# Mutating an antibody Fv against a Pseudonocardia DUF2795 protein

The target is a DUF2795 domain-containing protein from Pseudonocardia: MGQDDRPADPDRVPVTRVEVLDFVGDLFGRGPVPRAALLAAARAEDARARLHEVLDAALPDRPLTGLDDLWRHVDVPEDLGAVRGSPSPR

The starting Fv, with heavy (HC) and light (LC) chains each numbered sequentially: VH: QVQLVQSGAEVKKPGSSVKVSCKASGYKFSTRVISWVRQAPGQGLEYLGYIFPYNDYINYNDKFKGRVTITADKSTSTAYMELSSLRSEDTAVYYCARRLGLYAKEVKMVWGQGTMVTVSS VL: DVVMTQSPLSLPVTLGQPASISCRSSQSVVNPLGDTQLYWFQQRPGQSPRRLIYKVSNRYSGVPDRFSGSGSGTDFTLKISRVEAEDVGVYYCMQLLGFILTFGQGTKLEIK

Computed backbone of the complex, before any changes:
């Protein structure tokens, strides 16, 4: 009985734009988004520790005006390409 | 508050095409995948494809490759699905669905109301 | 391609009795973060599909606690502890590995 060796450590899986959008994308529907709202959304949806670290370190202490503003601060790759059916395969 | 409103029912002849629209509201359209699914009368759900308006990436179910075209218009927050070379077995209710994604603890599917497409001679 | 196989396809149940629906995936549905991407949906007659269970065993908000999901590996189960008249409909398992949706065939639950 062998172990199915999925990613052993979520902290080794890079955060991507697809992952960030998954947790916070809806917030950008109307107007600027406060830092606190982004962090609260990640907590409410039980985001992994690595995502919290990335957001906490990168987000400015002011509302973000849109996705372009978000990406100026959150410097992560667009997608891993390893997830089946990912919108940005390699 | 998120809504997907689809275009109305259509009656089509075999060999023609149909284009169903799906207008999204209540969220940032570009941030979520829109998937297309159909259900023939008395049958199960069948995946057609999706579009991610964020980067315009598209996936099609190979069963429909060559007959399905999926597009999105970010300026009107509207996704489209076109099925060509219609056959009687394409008679179904066609749904668009918005998905939350892969990683959040809660997958919140929001479905359109469905569009009945009837293919008859 | 992942194939999802449900059994039974038809499930007549007496009101108040338990119901059990099986779903098997042809391959692993675990994402790179270790989450098992197996979901259950209910479709009542004449309605769009409605969410029930996410990630094997977690009930969506508003889903009665008589619904429960379980499973490991490639074998998963949806249980209804006591079937009520409102539970009539078709139940689908679905995998969500990436953005491609793969559905089981559906299990039609009926009151006999």
């Amino acid at each position: 009985m062998g172990q199915d060796d999925r990613p052993a450590d979520p902290d080794r899986v890079p955060v991507t734009r697809v992952e960030v959008l998954d947790f916070v994308g809806d917030l950008f529907g109307r107007g600027p988004v406060p830092r606190a709202a982004l962090l609260a959304a990640a907590r409410a949806e039980d985001a992994r520790a690595r995502l919290h670290e990335v957001l906490d370190a990168a987000l400015p202490d002011r509302p973000l005006t849109g996705l372009d503003d978000l990406w100026r601060h959150v410097d992560v790759p667009e997608d891993l390409g390893a997830v089946r059916g990912s919108p940005s395969p390699r | 508050q998120v809504q997907l409103v689809q275009s109305g029912a259509e009656v089509k002849k075999p060999g023609s095409s149909v284009k169903v629209s799906c207008k999204a509201s209540g969220y940032k359209f570009s941030t979520r995948v829109i998937s297309w699914v159909r259900q023939a009368p008395g049958q199960g759900l069948e995946y057609l494809g999706y579009i991610f308006p964020y980067n315009d990436y598209i996936n099609y179910n190979d069963k429909f490759k060559g007959r399905v075209t999926i597009t999105a218009d970010k300026s009107t927050s509207t996704a489209y699905m076109e099925l060509s070379s219609l056959r009687s077995e394409d008679t179904a209710v066609y749904y668009c669905a918005r998905r939350l994604g892969l990683y959040a603890k809660e997958v919140k599917m929001v479905w359109g109301q469905g569009t009945m497409v009837t293919v008859s001679s | 391609d992942v194939v999802m196989t449900q059994s039974p396809l038809s499930l007549p149940v007496t009101l108040g009795q338990p119901a059990s629906i099986s779903c098997r995936s042809s391959q692993s549905v675990v994402n790179p973060l270790g989450d098992t991407q197996l979901y259950w949906f209910q479709q009542r007659p004449g309605q769009s599909p409605r969410r029930l269970i996410y990630k094997v065993s977690n009930r969506y908000s508003g889903v009665p606690d008589r619904f429960s999901g379980s499973g490991s590996g490639t074998d998963f189960t949806l249980k209804i502890s006591r079937v009520e008249a409102e539970d009539v409909g078709v139940y689908y398992c679905m995998q969500l590995l990436g953005f491609i949706l793969t559905f089981g065939q559906g299990t039609k639950l009926e009151i006999k």

All structures and outcomes here are computed predictions, not laboratory measurements.

1. HC T31 rests against target L21, G25 and L67. What does HC T31V do? Predicted affinity is higher, and this becomes the working design. Valine keeps L21 and G25 but leaves L67, while HC R98 loses its salt bridge to target D26. A methyl probably suits the nonpolar L21 better than a hydroxyl does.

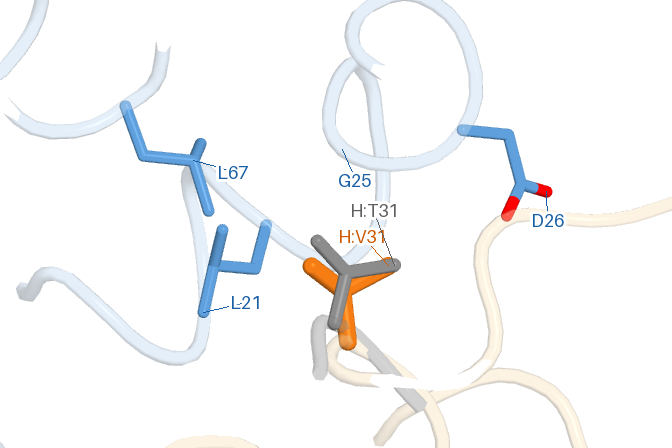
HC T31V near target L21, G25, D26 and L67, with the old side chain gray, the new one orange and target residues blue. Throughout, dashed lines are the polar contacts of just the one model drawn; a bond that most other predictions lack is treated as absent in the text.

2. HC K28, in CDR-H1, now contacts target D26, F28 and L67, its backbone hydrogen-bonding to D26. How does HC K28F fare? It is computed to be favorable and is kept. Phenylalanine preserves the bond and trades L67 for target G29. This surface may be a poor match for lysine's long, flexible, charged side chain.

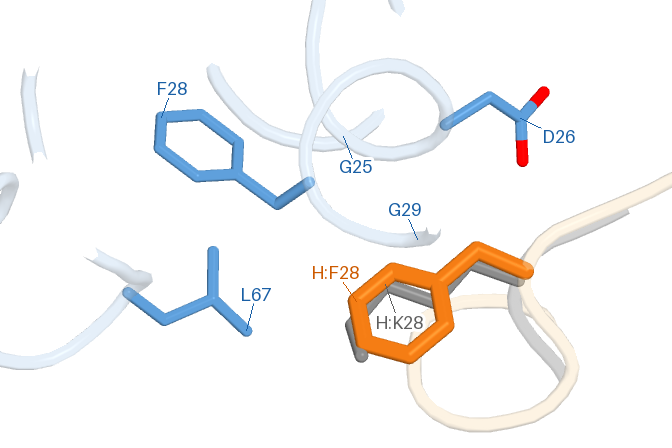
HC K28F with target G25, D26, F28, G29 and L67.

3. LC F99, in CDR-L3, only grazes target V18 and G85. What comes of adding a hydroxyl with LC F99Y? Predicted affinity is about the same, and the working design stands. Tyrosine also brushes target P87, but its hydroxyl apparently finds no partner.

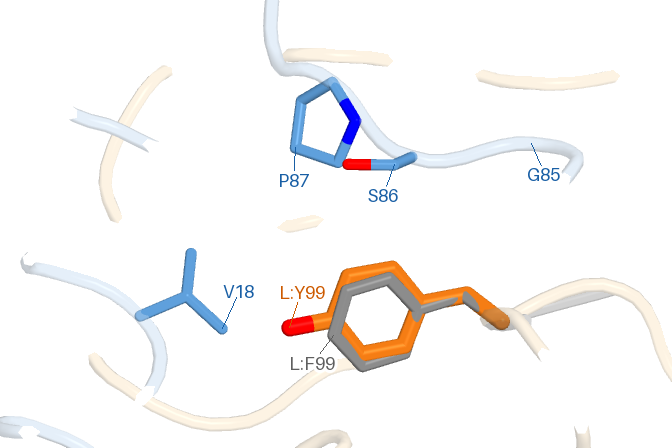
LC F99Y with target V18, G85, S86 and P87.

4. The HC F28 ring lies against target D26, F28 and G29. What happens with HC F28N? The modelled interaction holds steady, and phenylalanine stays. Asparagine keeps the backbone bond to D26 and adds hydrogen bonds to the backbone of target G25 and F28, which may make up for the missing ring.

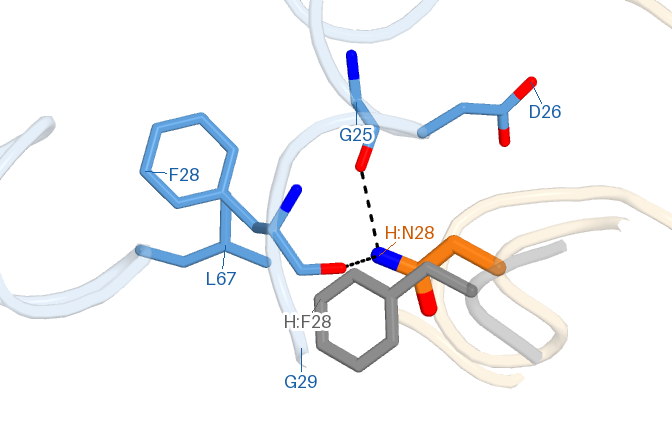
HC F28N beside target G25, D26, F28 and G29.

5. What if HC F28I presents an aliphatic side chain to those same target residues? Predicted affinity is far lower, and the mutation is dropped. Isoleucine loses both the backbone bond to target D26 and the contact with target F28, and HC K105 loses its salt bridge to target D46. Branching next to the backbone may disturb a geometry that lysine, phenylalanine and asparagine all allow.

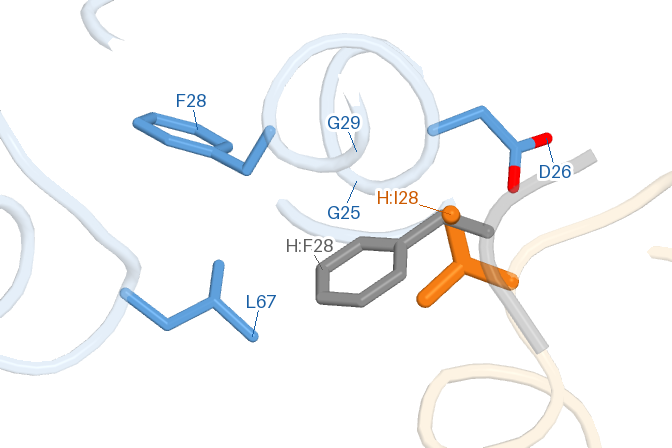
HC F28I beside target D26, F28 and G29.

6. HC Y54, in CDR-H2, covers target L21, L67 and W71 and hydrogen-bonds to W71. What is the effect of HC Y54S? It is computed to be roughly neutral, so tyrosine remains. Serine only skims L21 and L67, but HC N55 gains a hydrogen bond to target E78 that may compensate.

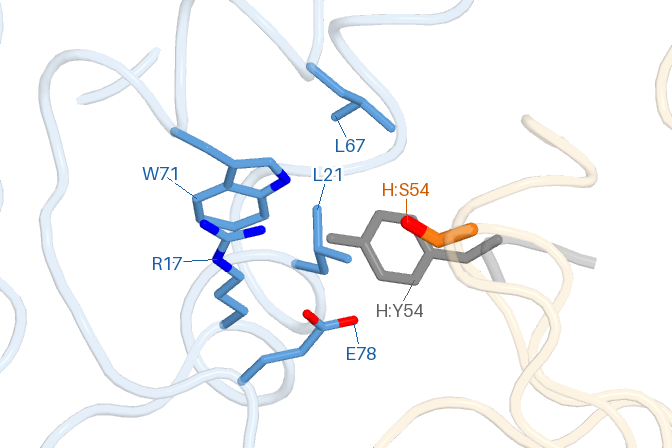
HC Y54S with target L21, L67, W71 and E78.

7. How does LC F99L fare, given the ring's faint contact with target V18 and G85? It is expected to hurt and is set aside. Leucine brushes target L80 and V83 instead, HC R32 loses a hydrogen bond to the target L21 backbone, and HC L102 parts from V18. An aromatic ring here may help position the neighboring loops.

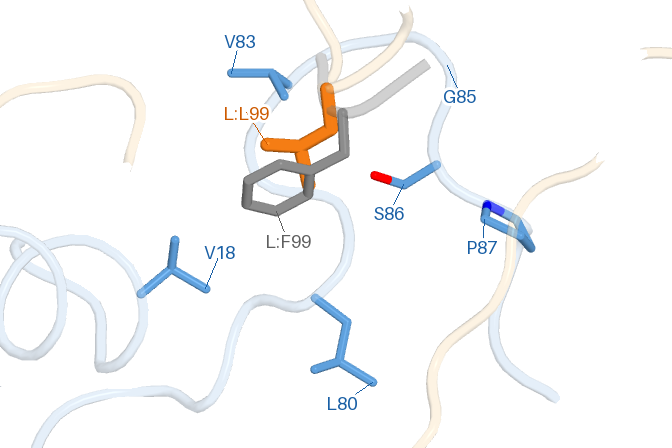
LC F99L with target V18, L80, V83 and G85.

8. HC R32, in CDR-H1, hydrogen-bonds to the backbone of target L21 and D22 and forms a salt bridge with target D26. What does HC R32K do? Predicted binding hardly changes, and arginine is retained. Lysine has only faint contact with L21 and D22, so the contacts do not explain the result. Keeping a positive charge near the aspartates may be enough.

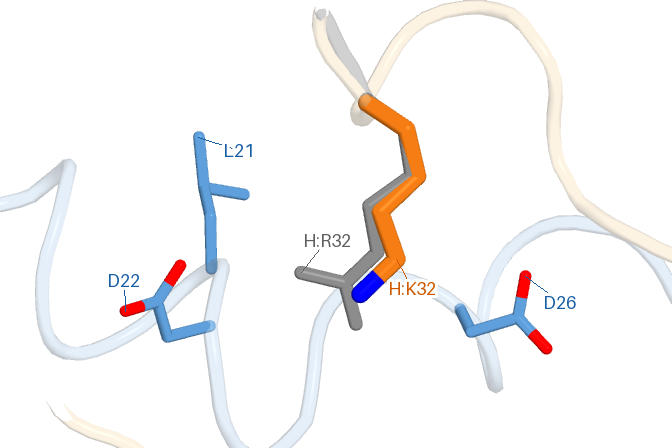
HC R32K with target L21, D22 and D26.

9. What follows when HC Y54L replaces the ring facing target L21, L67 and W71? The modelled interaction is about as strong as before, leaving the working design unchanged. Leucine keeps only L67, suggesting that the hydrogen bond to W71 contributes little.

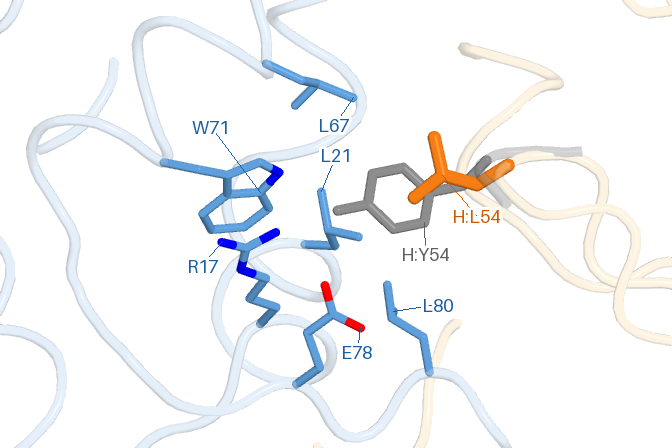
HC Y54L near target L21, L67 and W71.

10. LC L97, in CDR-L3, has no lasting contact with the target. Does a negative charge from LC L97D matter? Predicted affinity stays level, and leucine is kept. Aspartate finds no stable partner either. HC Y103 gains contact with target V18 and D79 while HC L102 loses V18, changes that may cancel out.

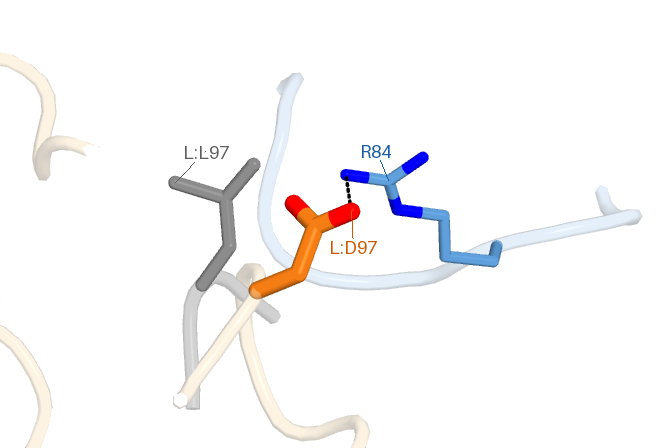
LC L97D with target R84.

11. What does enlarging the ring with HC Y54W do at the patch of target L21, L67 and W71? It is expected neither to help nor to hurt, and is not adopted. Tryptophan also reaches target R17 and E78 but lacks the hydrogen bond to W71. Covering more of this patch seems to bring little.

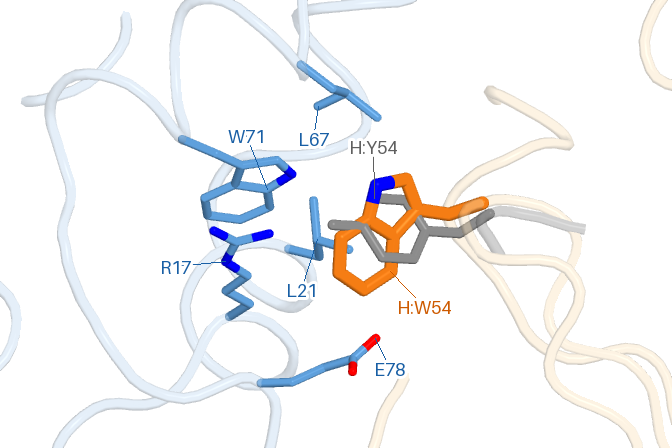
HC Y54W with target R17, L21, L67, W71 and E78.

12. HC E106, in CDR-H3, has no consistent partner on the target. How does HC E106S turn out? It is predicted to strengthen binding and joins the working design. Serine hydrogen-bonds to target E45 through both side chain and backbone, and HC A104 gains a backbone bond to target D22. Removing repulsion between the two glutamates probably lets the loop settle closer.

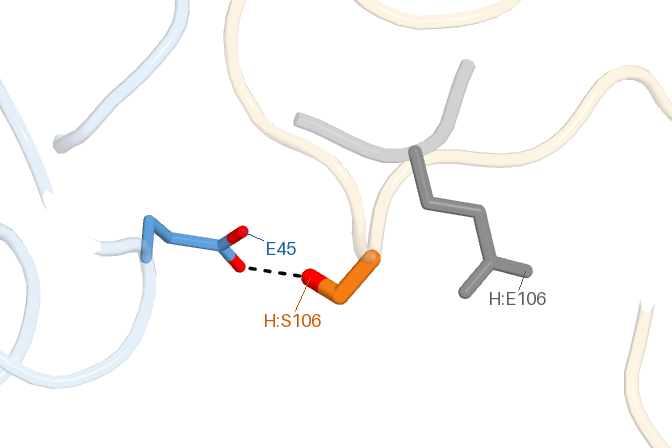
HC E106S near target E45, with the old binder overlaid on the new pose.

13. HC G101, in CDR-H3, just brushes target D22. What happens when HC G101L adds a side chain? The modelled interaction gets weaker, so glycine stays. Leucine presses against D22, while HC V31 loses contact with target D26. A bulky nonpolar group may crowd the aspartate, or the loop may need glycine's flexibility.

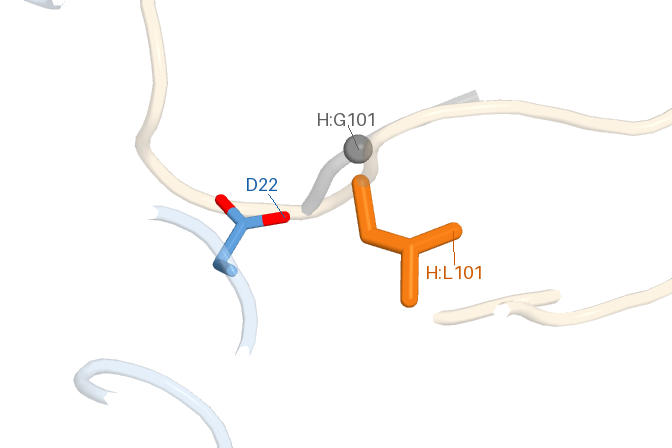
HC G101L with target D22.

14. The neighboring HC L102 hydrogen-bonds to target D22 through its backbone. What does HC L102V bring? It is computed to be unfavorable and is discarded. The bond survives, but the binder sits differently, losing the HC K105 salt bridge to target D46 and the HC V31 contact with target D26. Valine's branching near the backbone may reshape the loop.

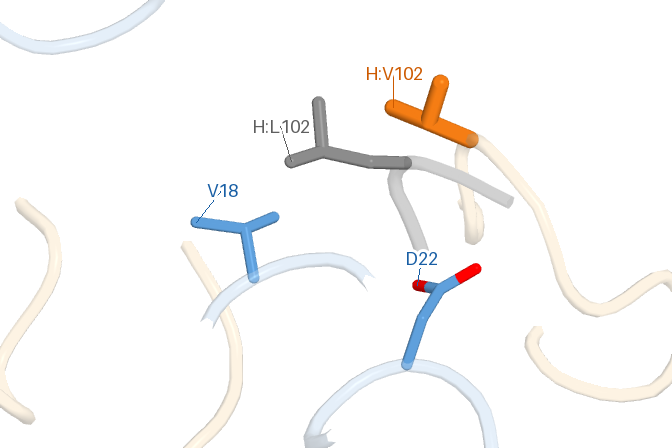
HC L102V with target V18 and D22.

15. LC L97 now lightly touches target G85. What if LC L97G removes its side chain? Predicted affinity is essentially unchanged, and so is the working design. Glycine makes no persistent target contact. Together with the aspartate trial, this suggests that the side chain here matters little.

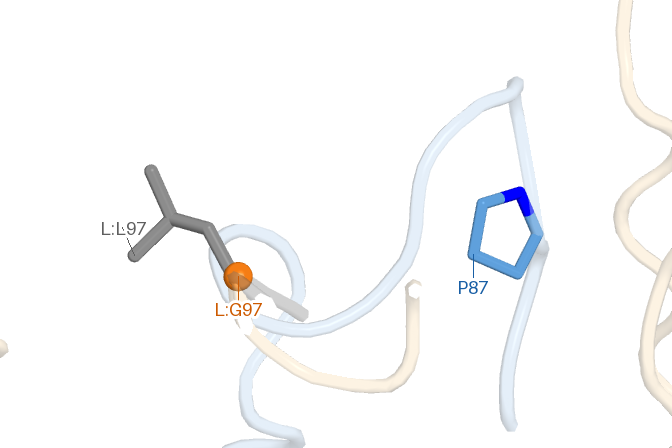
LC L97G with target P87.

16. LC L33, in CDR-L1, sits against target V13 and R48. How does LC L33F compare? It is computed to be about equal, and leucine remains. Phenylalanine keeps both contacts and adds target E19, though a nonpolar ring probably gains little from a glutamate.

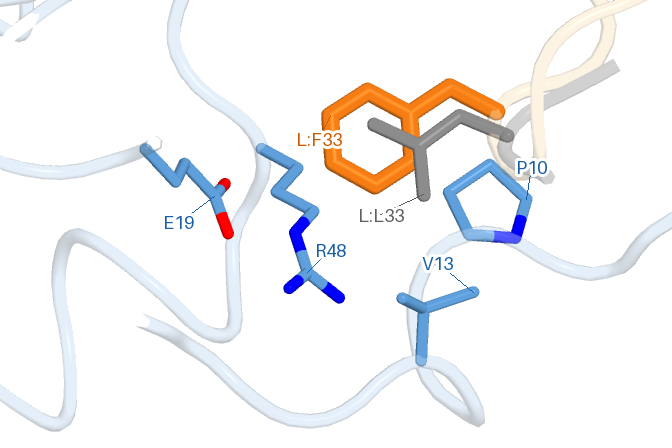
LC L33F with target P10, V13, E19 and R48.

The best design overall is HC T31V + HC K28F + HC E106S, with predicted affinity far higher than at the start: VH: QVQLVQSGAEVKKPGSSVKVSCKASGYFFSVRVISWVRQAPGQGLEYLGYIFPYNDYINYNDKFKGRVTITADKSTSTAYMELSSLRSEDTAVYYCARRLGLYAKSVKMVWGQGTMVTVSS VL: DVVMTQSPLSLPVTLGQPASISCRSSQSVVNPLGDTQLYWFQQRPGQSPRRLIYKVSNRYSGVPDRFSGSGSGTDFTLKISRVEAEDVGVYYCMQLLGFILTFGQGTKLEIK

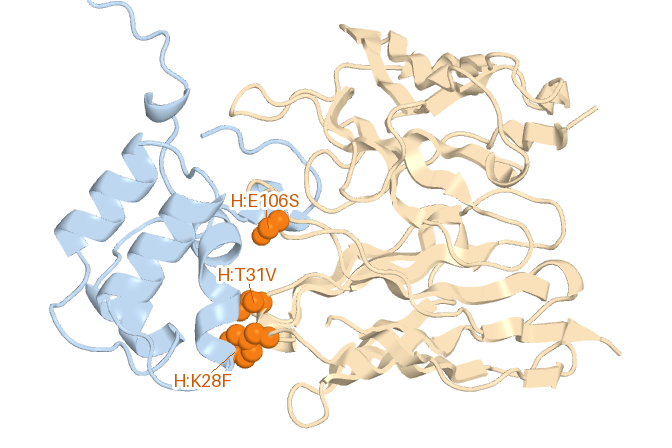
The final complex, with the target pale blue, the binder pale orange and the side chains that differ from the start as orange spheres.

The predictions favor an interface carried mainly by CDR-H1 and CDR-H3 on the target's acidic residues. The backbone of HC L102, Y103 and A104 bonds to target D22, HC R32 pairs with target D22 and D26, and HC K105 pairs with target D46. Beside target E45, a small, neutral hydrogen-bond donor is preferred at HC 106.

In CDR-H1, the models favor nonpolar valine at HC 31, accept either positive residue tried at HC 32, and do equally well with phenylalanine or asparagine at HC 28, both of which keep the backbone bond to target D26. LC 99 does best with an aromatic ring, and LC 33 takes leucine or phenylalanine. HC 54 and LC 97 tolerate very different side chains, and added contacts alone do not ensure higher predicted affinity.

The choices to avoid, because they are expected to hurt, are a negative charge at HC 106, lysine and especially isoleucine at HC 28, bulk at HC 101, valine at HC 102 and leucine at LC 99.